Engineer: What is the target?

Analyst: An FeS cluster biogenesis domain-containing protein. The site spans strands, neighbouring loops and a short helical stretch.

Engineer: The target sequence is MSVNISDFAAKQIAKILAGQPGKIALRISVEGGGCSGFSYKYDLVSENKEDDFIIKKDGAVVFIDSISLPFMEGAEIDFVDDLMGQSFQIHNPNARSSCGCGVSFSI

The starting nanobody, numbered sequentially along its chain, is QVQLQESGGGLVQAGGSLRLSCKASGIIFSSYVMTWYRQAPGKERELVALIFTDGSAPTVDSVKGRFTISRDNVQNTVYLEMNNLKPEDTAVYYCNAANRRTGEQYWGQGTQVTVSS

This is the structural model for those sequences.
């Protein structure tokens, strides 16, 4: 099982967590819905679940639940900061035709 | 007691079709995400289909649309329709039920699918 975080996404996640005392990680999960039959959900959480897959990189901490992890095999978590705004983008080889479902986080 | 019972496996010729069923008991079925996995000898278990509680089912590129998952919340059953079967689809197929809110997860015992050339 592998899920990667880009350098820029790791920096942004670490920044978000530093600004939220009591939150220890960004949880990323897949939910039903969206244009491809699923969408990504982002939550700042204070504790992990027993079955979480944990990714740590450069101060970033990400939890992925056991339902989402198999579907996200080989995905890369990226962060985009452009004129349209700031958002996470997930490049998932299992579902390459995503509609860019991401959630922007503010500090 | 929670039970997931797979059925519908067997021997089929290449190009053929099979329908797997997984009947659940002991759970509130409509609250569980249902997933089909397969495991061939010497290989890691892999996801081949997933259906969320609202009936949404993402396309899984590894099977290229040959497999269709559906659920019947009245009969507490999830199905896997497998079409245009190939010898490389030969594996034990497992049903999985997971409740995202509680973290509870259950596995069936598996059903063998063998595709002959």
């Amino acid at each position: 099982m592998s899920v990667n975080i880009s350098d820029f996404a790791a920096k942004q996640i670490a920044k978000i967590l530093a600004g939220q005392p009591g939150k220890i990680a960004l949880r990323i999960s897949v939910e039903g819905g969206g244009c491809s039959g699923f969408s990504y959900k982002y939550d700042l959480v204070s504790e992990n679940k027993e079955d979480d897959f944990i990714i740590k990189k450069d101060g970033a901490v990400v939890f992925i639940d056991s339902i989402s992890l198999p579907f996200m095999e080989g995905a890369e978590i990226d962060f985009v900061d452009d004129l349209m705004g700031q958002s996470f983008q997930i490049h998932n080889p299992n579902a390459r035709s995503s509609c860019g479902c991401g959630v922007s986080f503010s500090i | 007691q929670v039970q997931l019972q797979e059925s519908g496996g067997g021997l089929v010729q290449a190009g053929g079709s099979l329908r797997l069923s997984c009947k659940a008991s002991g759970i509130i079925f409509s609250s569980y995400v249902m997933t089909w996995y397969r495991q061939a000898p010497g290989k890691e278990r892999e996801l081949v289909a997933l259906i969320f509680t609202d009936g949404s089912a993402p396309t899984v590129d590894s099977v290229k649309g040959r497999f269709t998952i559906s659920r019947d919340n009245v009969q507490n059953t999830v199905y896997l329709e497998m079409n245009n079967l190939k010898p490389e689809d030969t594996a034990v197929y497992y049903c999985n039920a997971a409740n995202r809110r509680t973290g509870e997860q259950y596995w069936g015992q598996g059903t063998q699918v063998t595709v002959s050339s």

Analyst: All structures and outcomes here come from evaluating computer-modelled interfaces, and none is measured.

Engineer: The first trial is V33→T with R100→Q. The binder's V33, in CDR1, rests on target I67. R100, in CDR3, also contacts I67, forms a salt bridge with target D65, and hydrogen-bonds to S68 and the V30 backbone. Is this a step backward?

Analyst: Yes, predicted binding worsens, and no reliable pose emerges. Glutamine cannot form a salt bridge and threonine is more polar than valine, so either could be responsible.

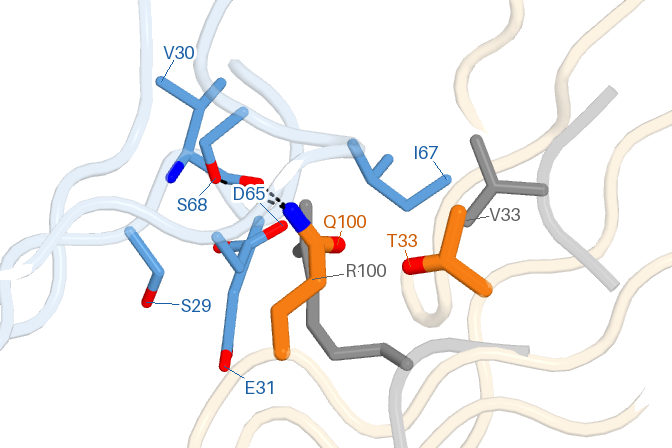
R100→Q and V33→T near target V30, D65, I67 and S68, with old side chains gray, new ones orange and target residues blue. Here and below, any dashes link polar atoms that lie close in one sampled model; the description keeps to bonds found in a majority of the models.

Engineer: Would S56→H with R100→I improve our hit? S56, in CDR2, lies against target G32 and G37 and hydrogen-bonds to the G33 backbone.

Analyst: No, it is a large predicted setback, with no dependable pose. Isoleucine lacks arginine's polar tip, and histidine may crowd the glycine loop.

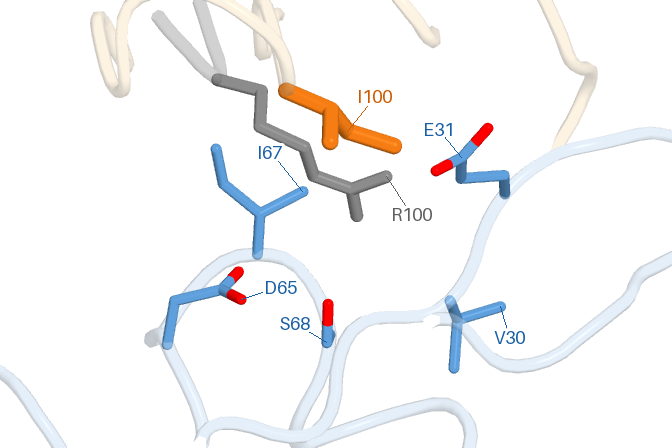
R100→I near target V30, D65, I67 and S68.

Engineer: Should we expect improvement from F52→T with R100→H? F52, in CDR2, covers target V30, E31, G32 and F38.

Analyst: No, expect a steep decline and an uncertain pose. Threonine probably covers too little, while histidine is shorter than arginine and mostly uncharged.

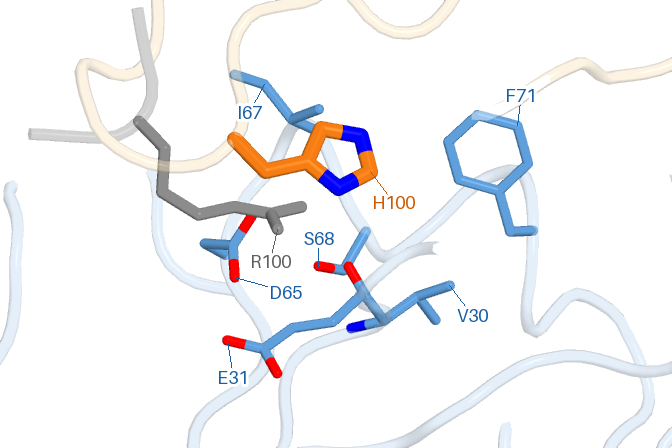
R100→H near target V30, D65, I67 and S68.

Engineer: How would you categorise P58→M with R100→Y? P58, in CDR2, sits against target F38 and F71.

Analyst: Strongly affinity-reducing in the prediction, without a settled pose. Every replacement of R100 so far sacrifices the positive charge facing target D65, though each comes with a second mutation.

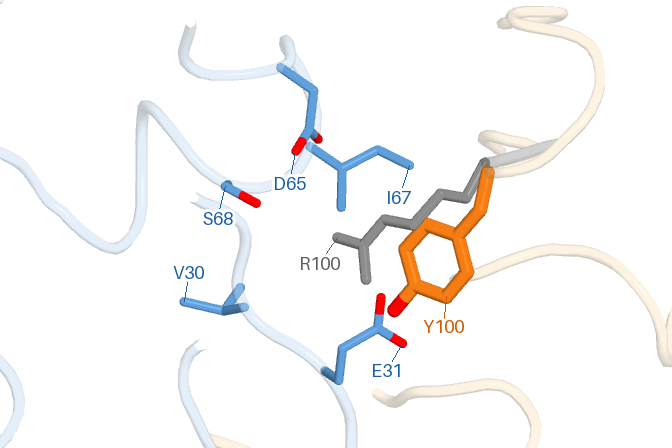
R100→Y near target V30, D65, I67 and S68.

Engineer: Does V33→A with P58→S make a better binder? The old residues contact target I67 and the two phenylalanines, respectively.

Analyst: No, a much worse one by prediction. The pose is unreliable even with R100 present, which suggests that one or both nonpolar contacts matter too.

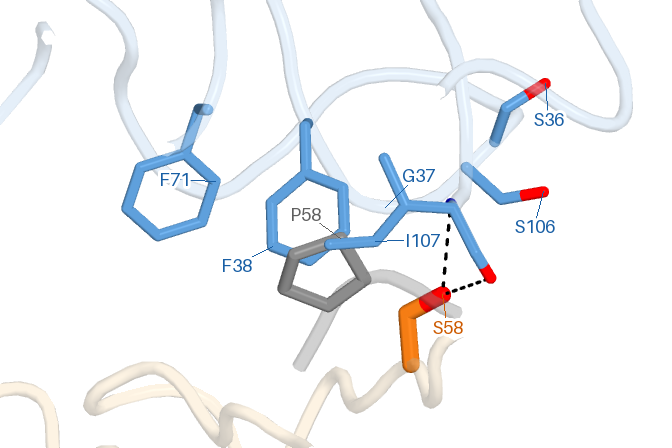
P58→S near target F38 and F71.

Engineer: Does N99→K with R101→Y reduce affinity? In CDR3, N99 grazes target I67 and R101 has no stable contact.

Analyst: No, it raises predicted affinity, and both mutations enter the working design. Y101 lies against target R27, K49 and D65, and its backbone hydrogen-bonds to E50 and D51. K99 makes no lasting contact, so the tyrosine is the likelier contributor, though it is not isolated. Elsewhere, binder L50 picks up target F71, while binder Y37 leaves target P70 and S56 loses its hydrogen bond.

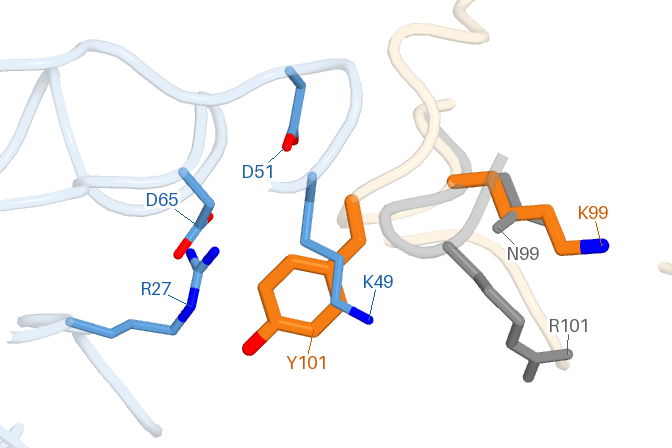
R101→Y and N99→K with target R27, K49, D51 and D65.

Engineer: Would A57→H with G103→Y be a step backward? A57, in CDR2, only brushes target G37, and G103, in CDR3, brushes target E50 and D51.

Analyst: No, the prediction is more like standing still, so neither is kept. H57 remains peripheral. Y103 contacts both acidic residues and hydrogen-bonds to the E50 backbone, but Y101 loses its own bond there, perhaps cancelling the gain.

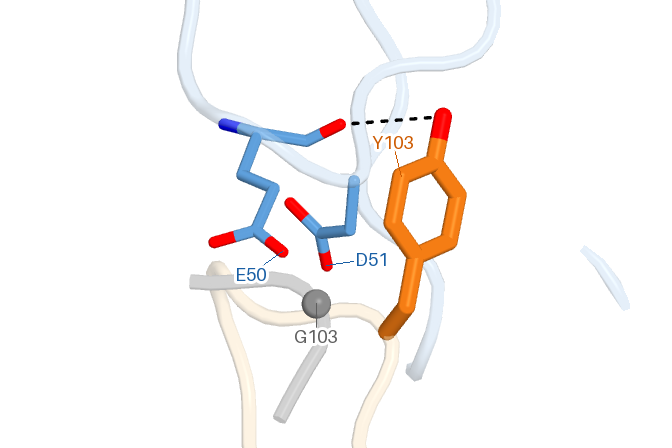
G103→Y beside target E50 and D51.

Engineer: Would swapping to A98→S with Y101→E improve things? A98, in CDR3, now just grazes target I67, while Y101 lies across target R27, K49 and D65.

Analyst: No, it is a predicted setback. S98 makes fuller contact with I67, but E101 hardly reaches K49 and the backbone bonds at that position vanish. Nearby positive charges apparently do not let glutamate stand in for the ring.

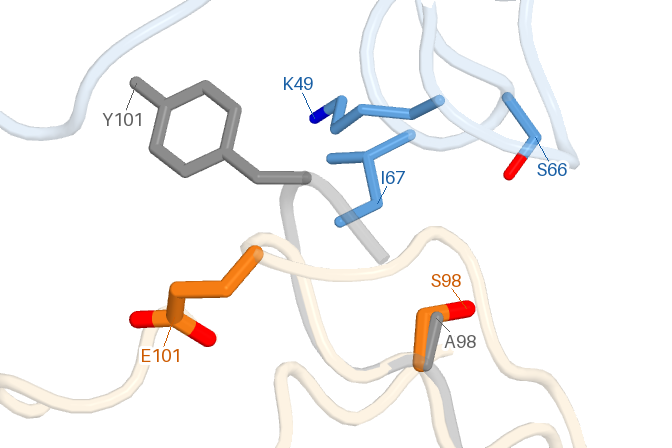
Y101→E and A98→S with target K49, S66 and I67.

Engineer: Should we expect a gain from A57→R with Y101→R? This replaces the alanine near target G37 and the ring against target R27 and K49.

Analyst: No, expect a sharp decline, with no trustworthy pose. Arginine at 101 made no stable contact in the starting design, so the lost ring plausibly contributes, but R57 may hurt too.

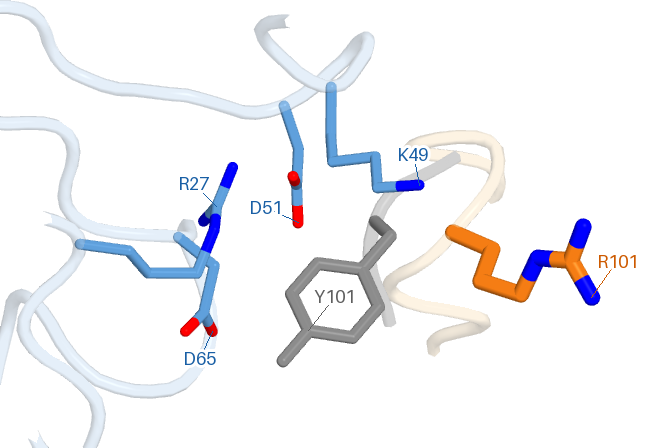
Y101→R near target R27, K49, D51 and D65.

Engineer: Categorise Y101→K with G103→T. Both old residues border target E50 and D51.

Analyst: Heavily affinity-reducing, as modelled. K101 finds no steady partner, T103 stays marginal, and R100 loses its packing against target D65. A flexible lysine probably cannot supply tyrosine's broad surface.

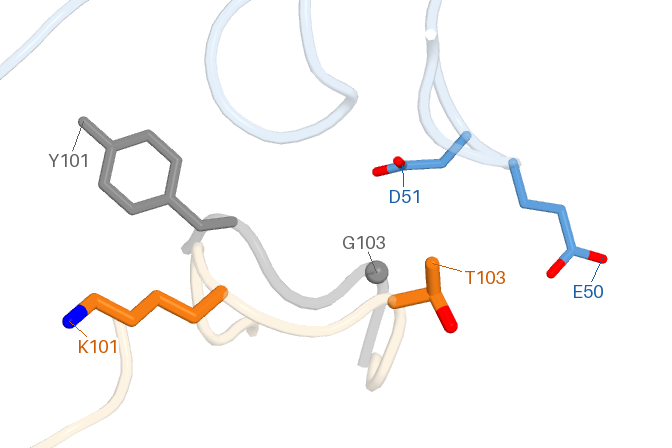
Y101→K and G103→T with target E50 and D51.

Engineer: Does A57→Y with P58→M give a better binder? A57 skims target G37, and P58 meets target F38 and F71.

Analyst: No, a worse one in the prediction. The new residues touch the same partners, so the contacts do not explain the decline.

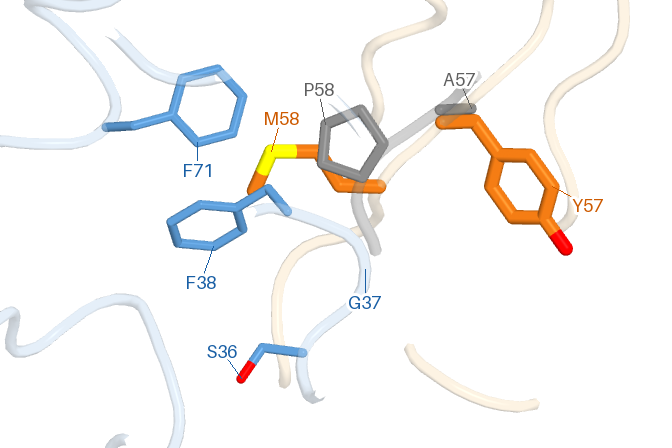
P58→M and A57→Y near target G37, F38 and F71.

Engineer: Does P58→Y with G103→E reduce affinity? The proline contacts those same phenylalanines, and the glycine scarcely reaches target E50 and D51.

Analyst: No, modelled affinity rises, and both join the working design. Y58 keeps both aromatic partners and E103 packs against E50, although Y101 loses its backbone bond to E50. Added contact area may help, but pairing two acids is not obviously favorable, and neither mutation can take sole credit.

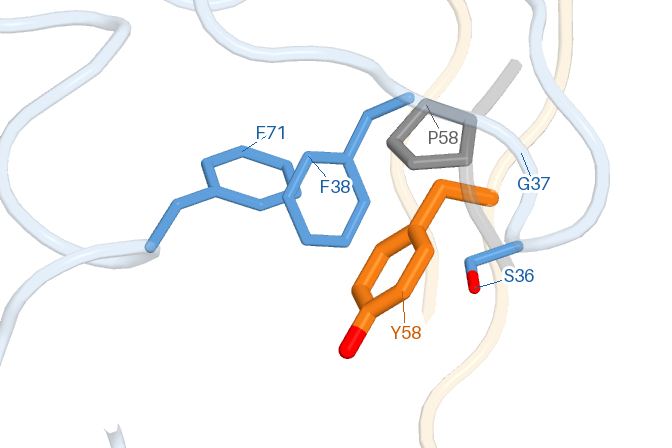
P58→Y near target F38 and F71.

Engineer: Is R100→K with Y101→R a step backward? R100 engages target V30, D65, I67 and S68, and Y101 engages R27, K49, D51 and D65.

Analyst: Yes, predicted binding worsens greatly and the pose becomes uncertain. Lysine keeps the charge but lacks arginine's branched array of hydrogen-bond donors. The ring goes too, so this does not show whether charge alone suffices at 100.

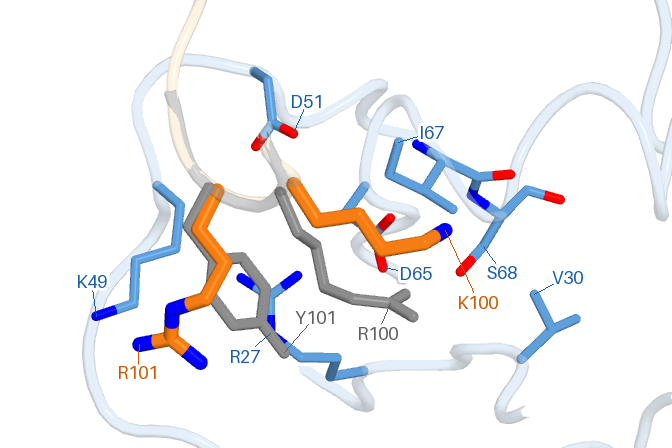
R100→K and Y101→R near target R27, V30, K49, D65 and S68.

Engineer: Would V33→D with Y58→R improve our hit? V33 rests on target I67, and Y58 on target F38 and F71.

Analyst: No, it is a major predicted setback, with no convincing pose. Both mutations put charge against nonpolar surface, which probably costs favorable contacts with water.

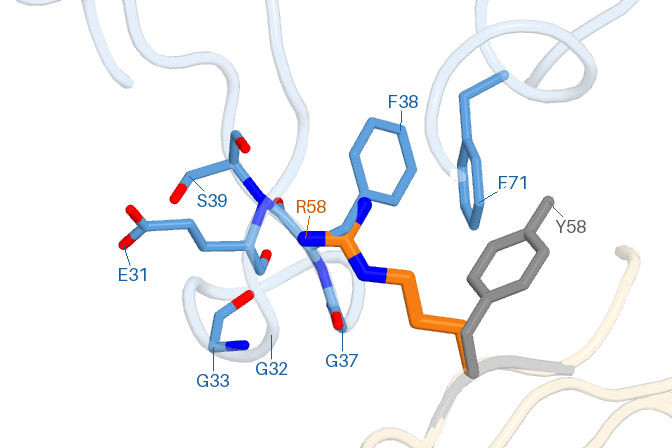
Y58→R near target F38 and F71.

Engineer: Should we expect improvement from V33→R with Y101→D? The valine contacts target I67, and the tyrosine the patch around target R27 and K49.

Analyst: No, expect a large decline and an unresolved pose. Arginine likely suits I67 poorly, and aspartate offers little of the ring's surface.

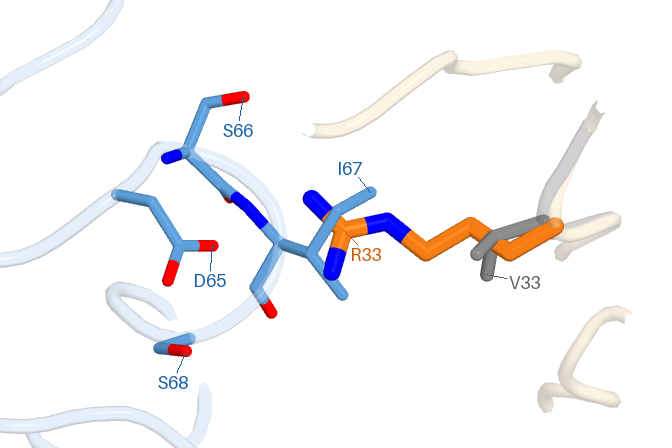
V33→R near target D65, S66, I67 and S68.

Engineer: Categorise Y58→P with A98→G. Y58 contacts target F38 and F71, while A98 grazes target I67.

Analyst: Affinity-enhancing by prediction, and both are kept. P58 retains the phenylalanines and G98 remains marginal. Binder Y37 and L47 regain target P70, and S56 recovers its bond to the target G33 backbone, while L50 leaves F71. The binder may seat slightly differently, through either mutation.

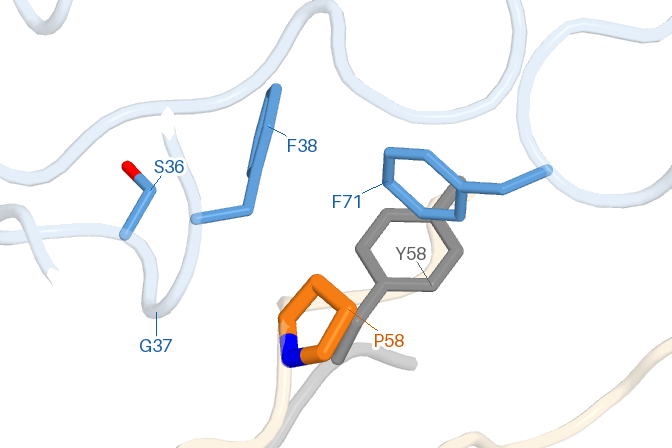
Y58→P near target F38 and F71.

Engineer: Which design comes out best overall?

Analyst: This last one, which carries A98→G, N99→K, R101→Y and G103→E. It has a confident modelled interface and is predicted to bind far better than the start.

Its sequence is QVQLQESGGGLVQAGGSLRLSCKASGIIFSSYVMTWYRQAPGKERELVALIFTDGSAPTVDSVKGRFTISRDNVQNTVYLEMNNLKPEDTAVYYCNAGKRYTEEQYWGQGTQVTVSS

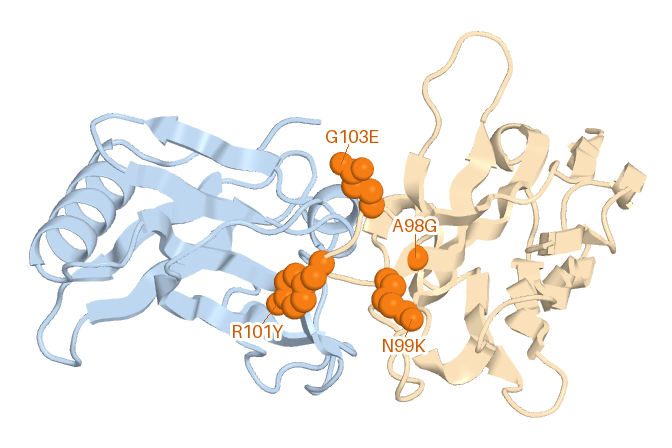
The final complex, with the target pale blue, the binder pale orange and side chains that differ from the start as orange spheres.

Engineer: So what does this target want from a binder?

Analyst: The predictions favor arginine at binder position 100, linking target D65, S68 and the V30 backbone, and tyrosine at 101, lying across target R27, K49 and D65. Around them they favor nonpolar contacts: V33 on target I67, F52 over target V30 to G32, proline or tyrosine at 58 against target F38 and F71, and framework Y37 and L47 on target P70. Binder S56, T59 and D61 add hydrogen bonds to the backbone of target loops.

They disfavor replacing R100, charged residues at 33 or 101, and serine, methionine or arginine at 58. Because all mutations come in pairs, these single-position preferences remain inferences.